User: The target is a halobacterial output domain-containing protein from Halobacteria.

Target sequence: MVQTQTATASVDNVINEVIKSVAEVEDVDPLELTPPLYEVIDPDALESLFANDRTLGKVIFKYSGCEVSVFSDGYISVKSHST

Starting binder sequence: SLLEVTIRLKAKDIKKGLEKARKEGNERVASILLMLKRPAKASYPDDENAEVRIVLWVTEKKAKKLRKIVAEAERTGDVAKLMEKYHEILEEPN

All structures and binding outcomes here are predictions from modeled complexes, not measurements. What does Arg53Glu do to the binder?

Advisor: Predicted binding is essentially unchanged. In the binder's second strand, Arg53 forms a backbone hydrogen bond with target Ile60, lies against its side chain and makes a salt bridge to target Glu67. Glutamate keeps the Ile60 contacts but loses the bridge, which therefore seems dispensable. The starting design remains the current lead.

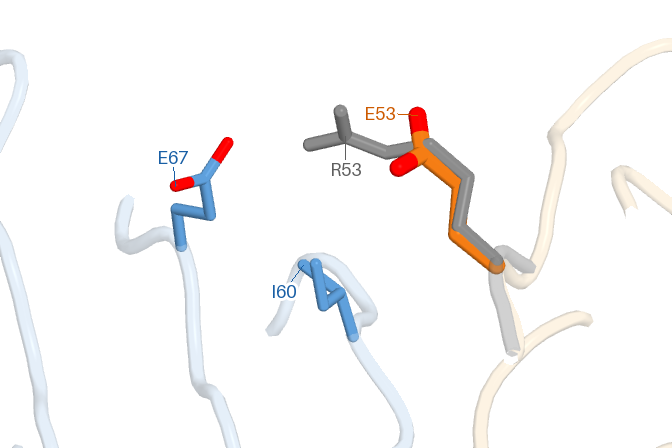
Arg53Glu beside target Ile60 and Glu67, with the old side chain gray, the new one orange and target residues blue. Each close-up shows one of several predicted models, with close polar atoms joined by dashes; only those that persist from model to model count as bonds in the text.

User: What about Arg53Trp with Leu56Met?

Advisor: The predicted effect is neutral, so neither is kept. Trp53 also holds Ile60 without the salt bridge. Further along the strand, binder Leu56 rests against target Phe50, which methionine only grazes. Binder Ile54 picks up Phe50 and binder Leu36 reaches target Val59, perhaps compensating.

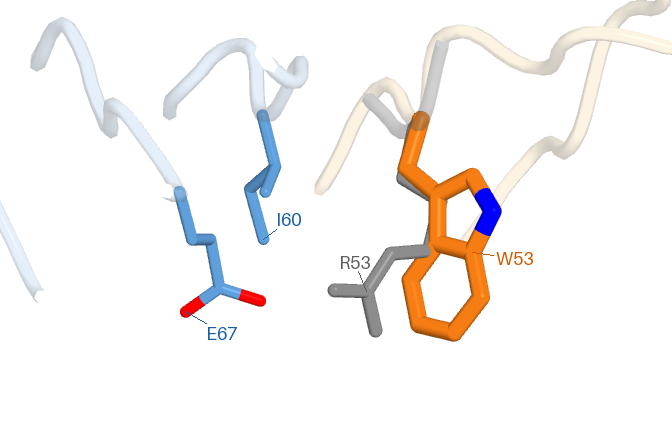
Arg53Trp with target Ile60 and Glu67.

User: And Arg38Leu with Ile54Glu?

Advisor: This pair is predicted to impair binding severely and is discarded. Arg38, in the binder's second helix, hydrogen-bonds to the backbone of target Glu39 and touches Val40, while binder Ile54 meets target Leu49. The new design has no reliable modeled placement, so its contacts are unknown. Losing a hydrogen bond donor or putting a charge at a hydrophobic contact could each be responsible.

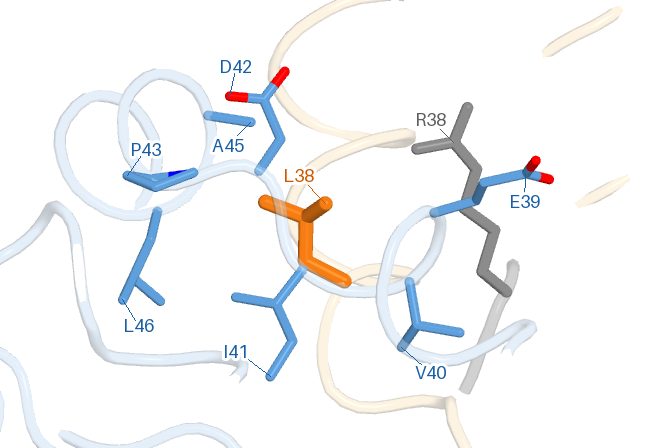
Arg38Leu, overlaid on the starting design's pose, near target Glu39, Val40 and Ile41.

User: How does Arg38Trp fare?

Advisor: It is predicted to improve binding and becomes the current lead. The hydrogen bond to Glu39 goes, but the indole ring settles among target Ile15, Val18, Leu37, Ile41 and Phe61. Binder Ala42 also reaches Leu37 and Phe61. Covering this hydrophobic surface probably outweighs the losses, which include binder Ile32 and Ile54 leaving target Leu49.

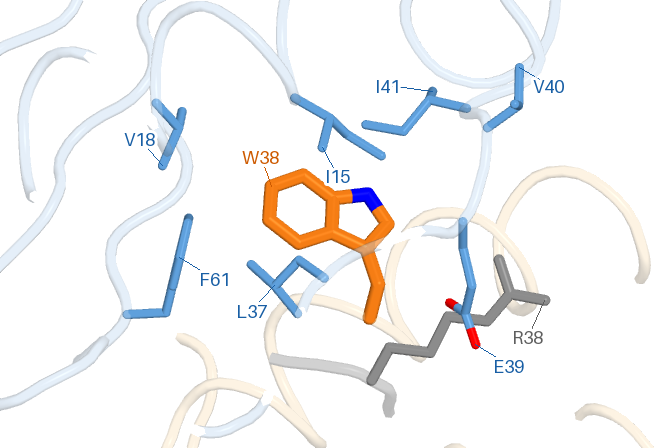
Arg38Trp with target Ile15, Val18, Leu37, Ile41 and Phe61.

User: What happens with Leu90Trp and Glu91Ser?

Advisor: The design is predicted to bind more weakly, and the current lead stands. In the binder's fourth helix, Trp90 keeps leucine's contact with target Thr55 and adds Ala51. Ser91, however, gives up the salt bridge and backbone hydrogen bond that glutamate makes with target Arg54. That loss is a plausible cause, though tryptophan's bulk may also matter.

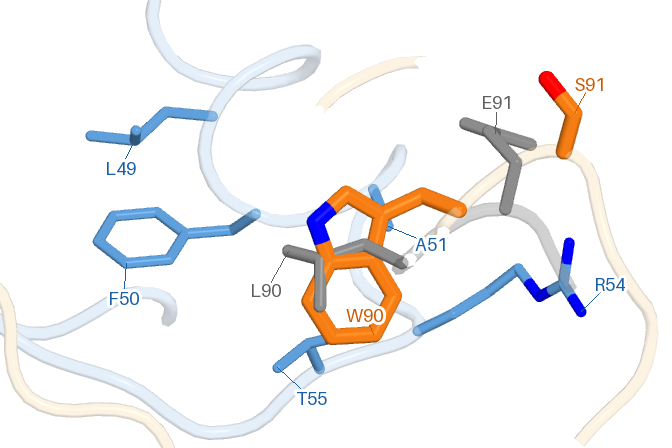
Leu90Trp and Glu91Ser near target Ala51, Arg54 and Thr55.

User: What do Ser31Arg and Pro39Leu do?

Advisor: Their predicted effect is positive, making this the current lead. Both sit in the second helix. Ser31 hardly reaches the target, whereas arginine forms salt bridges with its Asp42 and Asp44. Leu39 keeps proline's contact with target Phe61, adds Val40 and supplies the backbone NH that proline lacks, possibly steadying the helix. Either could explain the gain. Meanwhile, binder Trp38 shifts from target Ile15 and Ile41 toward Val40.

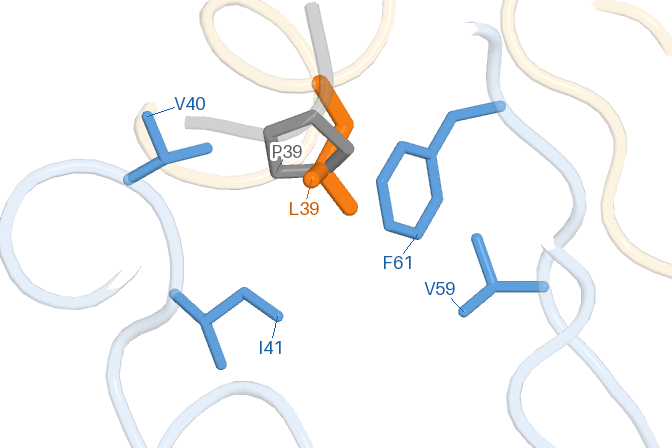
Pro39Leu with target Val40, Ile41, Val59 and Phe61.

User: How about Ser43Ala with Tyr44Leu?

Advisor: Together they are predicted to impair binding and are not kept. In the loop after the binder's second helix, Ser43 hydrogen-bonds to the backbone of target Lys62, Tyr63 and Ser64. Alanine lacks the hydroxyl and merely touches Lys62. Tyr44 only skims Lys62 here and leucine makes no lasting contact, so the lost hydrogen bonds seem the likelier cause.

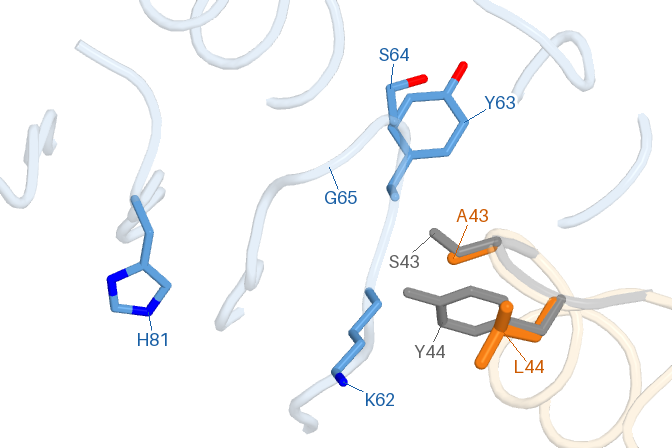
Ser43Ala and Tyr44Leu near target Lys62, Tyr63 and Ser64.

User: What about Lys37Tyr with Trp38Arg?

Advisor: This design is predicted to bind more tightly and becomes the current lead. By now, Trp38 holds steadily only to target Val40. Arginine keeps that contact and restores the hydrogen bond to the Glu39 backbone, so the preferred residue here may depend on its neighbors. Neither lysine nor tyrosine at binder position 37 steadily touches the target, but an indirect contribution is possible. Binder Arg28 loses its hydrogen bond to target Ser48.

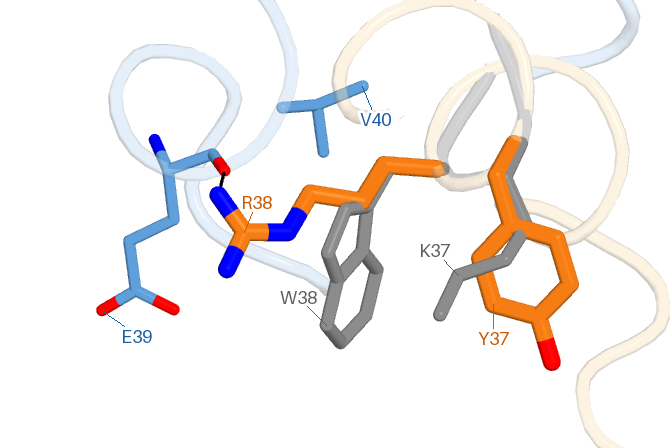
Trp38Arg and Lys37Tyr with target Glu39 and Val40.

User: And Arg31Ser with Arg53Lys?

Advisor: Predicted binding holds about level, so the current lead stays. Ser31 gives up the salt bridges to target Asp42 and Asp44, and Lys53 keeps Ile60 but loses Glu67. These bridges apparently add little, which hints, without proving, that Leu39 matters more than Arg31 in the earlier gain.

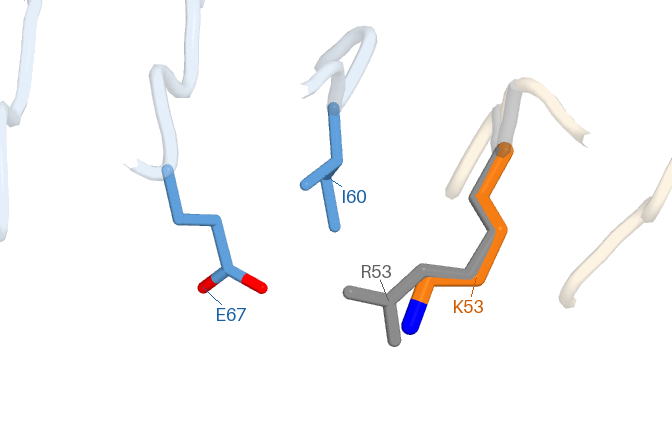
Arg53Lys with target Ile60 and Glu67.

User: What comes of Leu39Met and Tyr86His?

Advisor: The predicted effect is negligible, and neither is adopted. Flexible, hydrophobic Met39 keeps target Val40 and Phe61 and also reaches Val59. In the fourth helix, His86 preserves tyrosine's hydrogen bond to the backbone of target Leu49 but no longer nestles against that residue. Binder Ile54 takes up the contact.

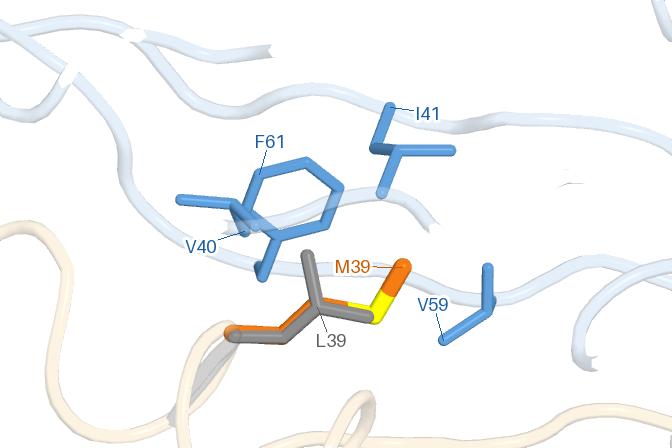
Leu39Met with target Val40, Val59 and Phe61.

User: How do Val55Thr and Leu56Glu fare?

Advisor: They are predicted to leave binding about the same and are not kept. Thr55 retains valine's backbone pairing and side-chain contact with target Lys58. Glu56 leaves target Phe50 and sits near the like-charged target Asp53, which looks unfavorable. Renewed hydrogen bonding between binder Arg28 and target Ser48 may offset this, but the contacts do not clearly explain the tolerance.

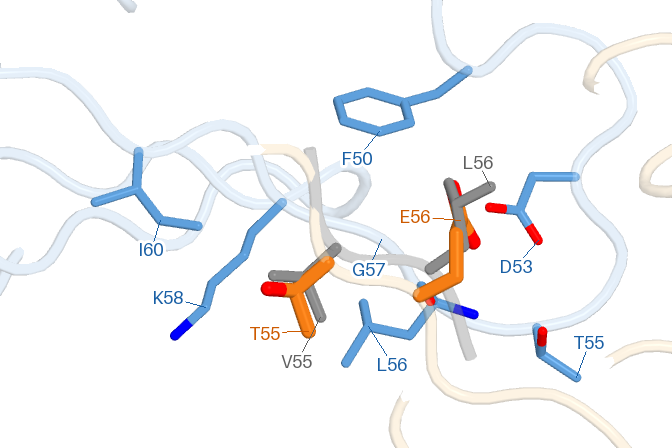
Val55Thr and Leu56Glu near target Phe50, Asp53 and Lys58.

User: What about Arg53Val with Val55Gln?

Advisor: Predicted binding hardly moves, and the current lead stands. Val53 loses the Glu67 bridge, while the longer Gln55 touches target Ile60 as well as Lys58. The backbone hydrogen bonds to Ile60 and Lys58 survive, as expected of strand pairing that depends little on side chains.

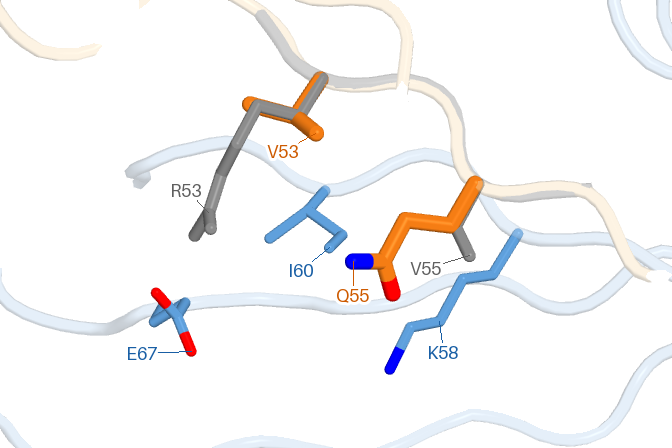
Val55Gln and Arg53Val with target Lys58, Ile60 and Glu67.

User: And Arg53Val alone?

Advisor: Its predicted effect is neutral, so arginine stays. Valine suits a strand and maintains the Ile60 contacts without bridging to Glu67. This suggests that the preceding pair hides no large opposing effects.

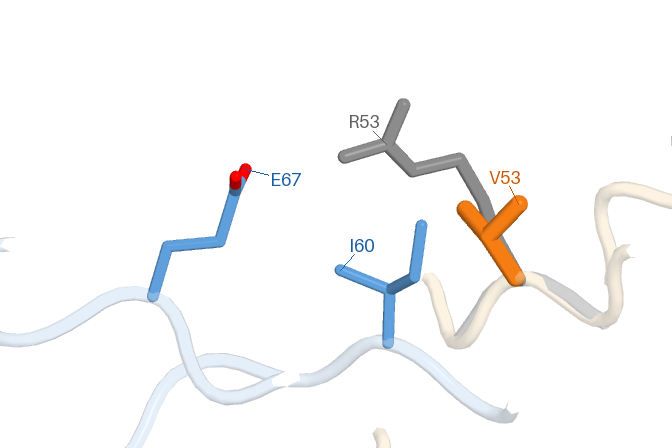
Arg53Val with target Ile60 and Glu67.

User: What do Arg38Gln and Leu39Phe do?

Advisor: The design is predicted to bind far more weakly and is set aside. Gln38 still touches target Val40 but loses the hydrogen bond to Glu39. Phe39 adds target Ile41 and Val59 to leucine's Val40 and Phe61, so more contact is no guarantee of a better fit. The rigid ring may crowd this patch, or the lost bond may be costly; the pair does not separate these possibilities.

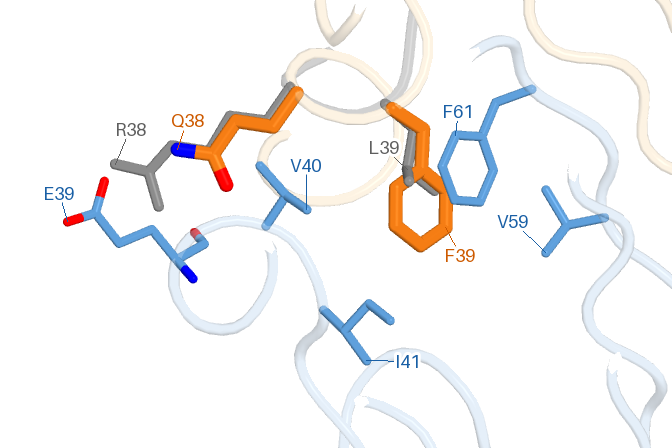
Leu39Phe and Arg38Gln with target Glu39, Val40, Ile41, Val59 and Phe61.

User: How does Tyr86Val turn out?

Advisor: It is predicted to make little difference and is not carried forward. The short valine loses tyrosine's hydrogen bond and packing with target Leu49. Binder His87 now bonds to that backbone and binder Leu36 covers the residue, so other side chains appear able to stand in.

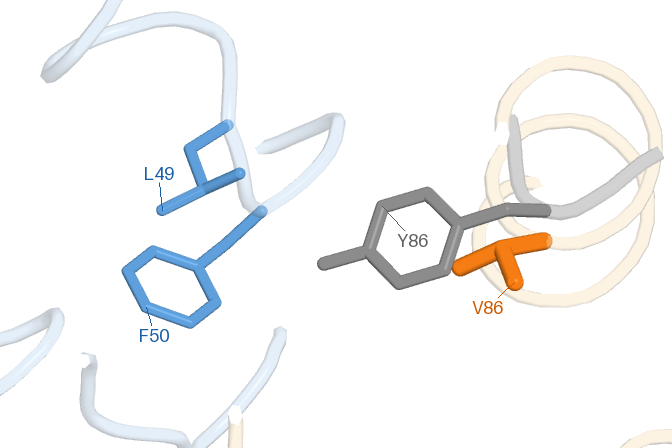
Tyr86Val near target Leu49 and Phe50.

User: What about Val55Leu with Trp57Phe?

Advisor: Predicted binding is about equal, leaving the current lead in place. Leu55 keeps target Lys58 and adds Ile60. Phe57 retains the backbone pairing with target Leu56 and stays against Leu56 and Gly57, but the smaller ring no longer reaches Lys58 or Phe71. Again, the preserved strand pairing may explain the tolerance.

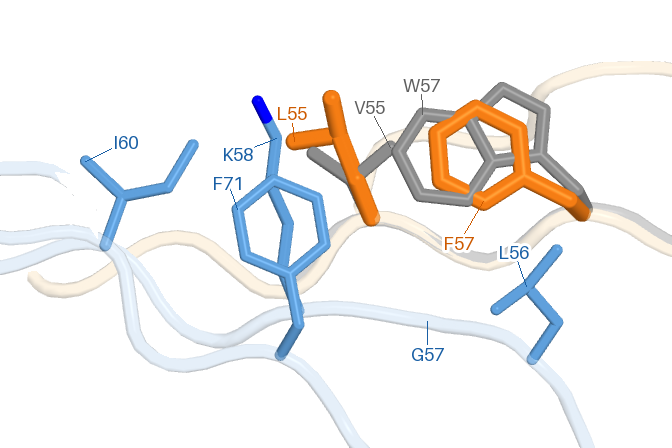
Trp57Phe and Val55Leu with target Leu56, Gly57, Lys58, Ile60 and Phe71.

User: And Arg31Gln with Leu39Arg?

Advisor: The predicted effect is strongly negative, so both are dropped. Gln31 replaces the salt bridges with a hydrogen bond to target Asp42. Arg39 bonds to the backbone of target Val40 but brings a charge against hydrophobic Val40 and Phe61. Binder Met35 also loses target Ile41, and binder Arg38 loses its bond to Glu39. Since the design returning position 31 to serine holds level, Arg39 is the likelier cause.

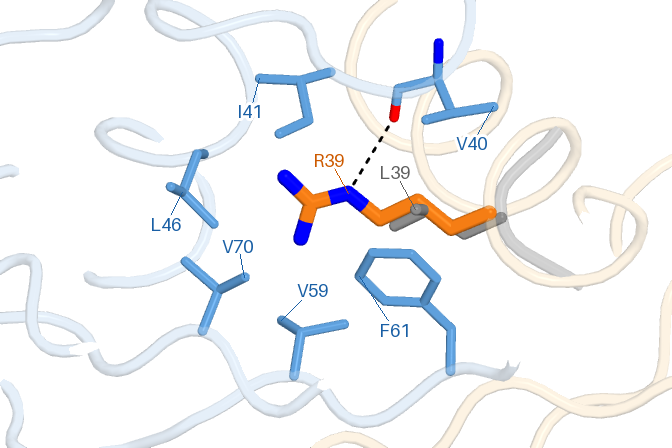
Leu39Arg among target Val40, Ile41, Leu46, Val59 and Phe61.

User: What does Tyr44Glu do?

Advisor: No appreciable change in binding is predicted, and tyrosine stays. Glutamate trades the ring's contact with target Lys62 for a salt bridge to it. Lysine has both a hydrocarbon stem and a charged tip, so either partner may serve.

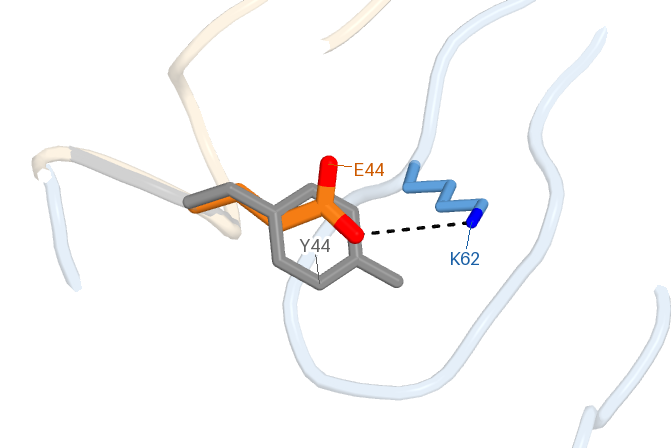
Tyr44Glu with target Lys62.

User: Which design comes out best, and what does this target want from a binder?

Advisor: The best carries Ser31Arg, Lys37Tyr and Pro39Leu, with position 38 back at arginine. It is predicted to bind far more tightly than the starting design, with a confidently modeled interface.

Final binder sequence: SLLEVTIRLKAKDIKKGLEKARKEGNERVARILLMLYRLAKASYPDDENAEVRIVLWVTEKKAKKLRKIVAEAERTGDVAKLMEKYHEILEEPN

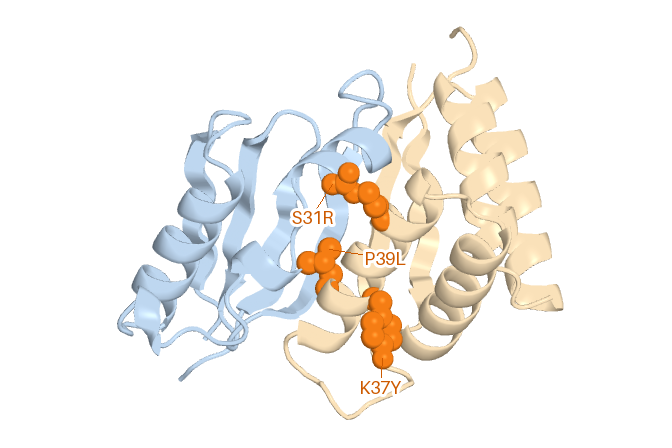
The final complex, with the target pale blue, the binder pale orange and side chains that differ from the start shown as orange spheres.

The predictions favor a binder helix lying along the target's hydrophobic surface, with Ile32 and Met35 covering target Ile41, Ala45, Leu46 and Leu49, although neither is varied here. Binder position 39 suits leucine or methionine against target Val40 and Phe61. Beside Leu39, position 38 fares best as arginine bonded to the target's Glu39 backbone, while tryptophan is favored in the starting context. In the following loop, the predictions favor keeping Ser43 for its bonds to the target backbone.

Binder positions 53, 55 and 57 pair with target Ile60, Lys58 and Leu56 through the backbone and accept varied side chains, though only aromatics are tried at 57. Binder positions 31, 44, 56 and 86 also appear tolerant, and the salt bridges from 31 and 53 seem optional.

The predictions argue against a charge or bulky ring at binder position 39, leucine or glutamine at 38, a charge at 54, loss of Ser43's hydroxyl, and replacing Leu90 and Glu91 together. Each warning comes from paired substitutions, so the blame on any single residue remains an inference.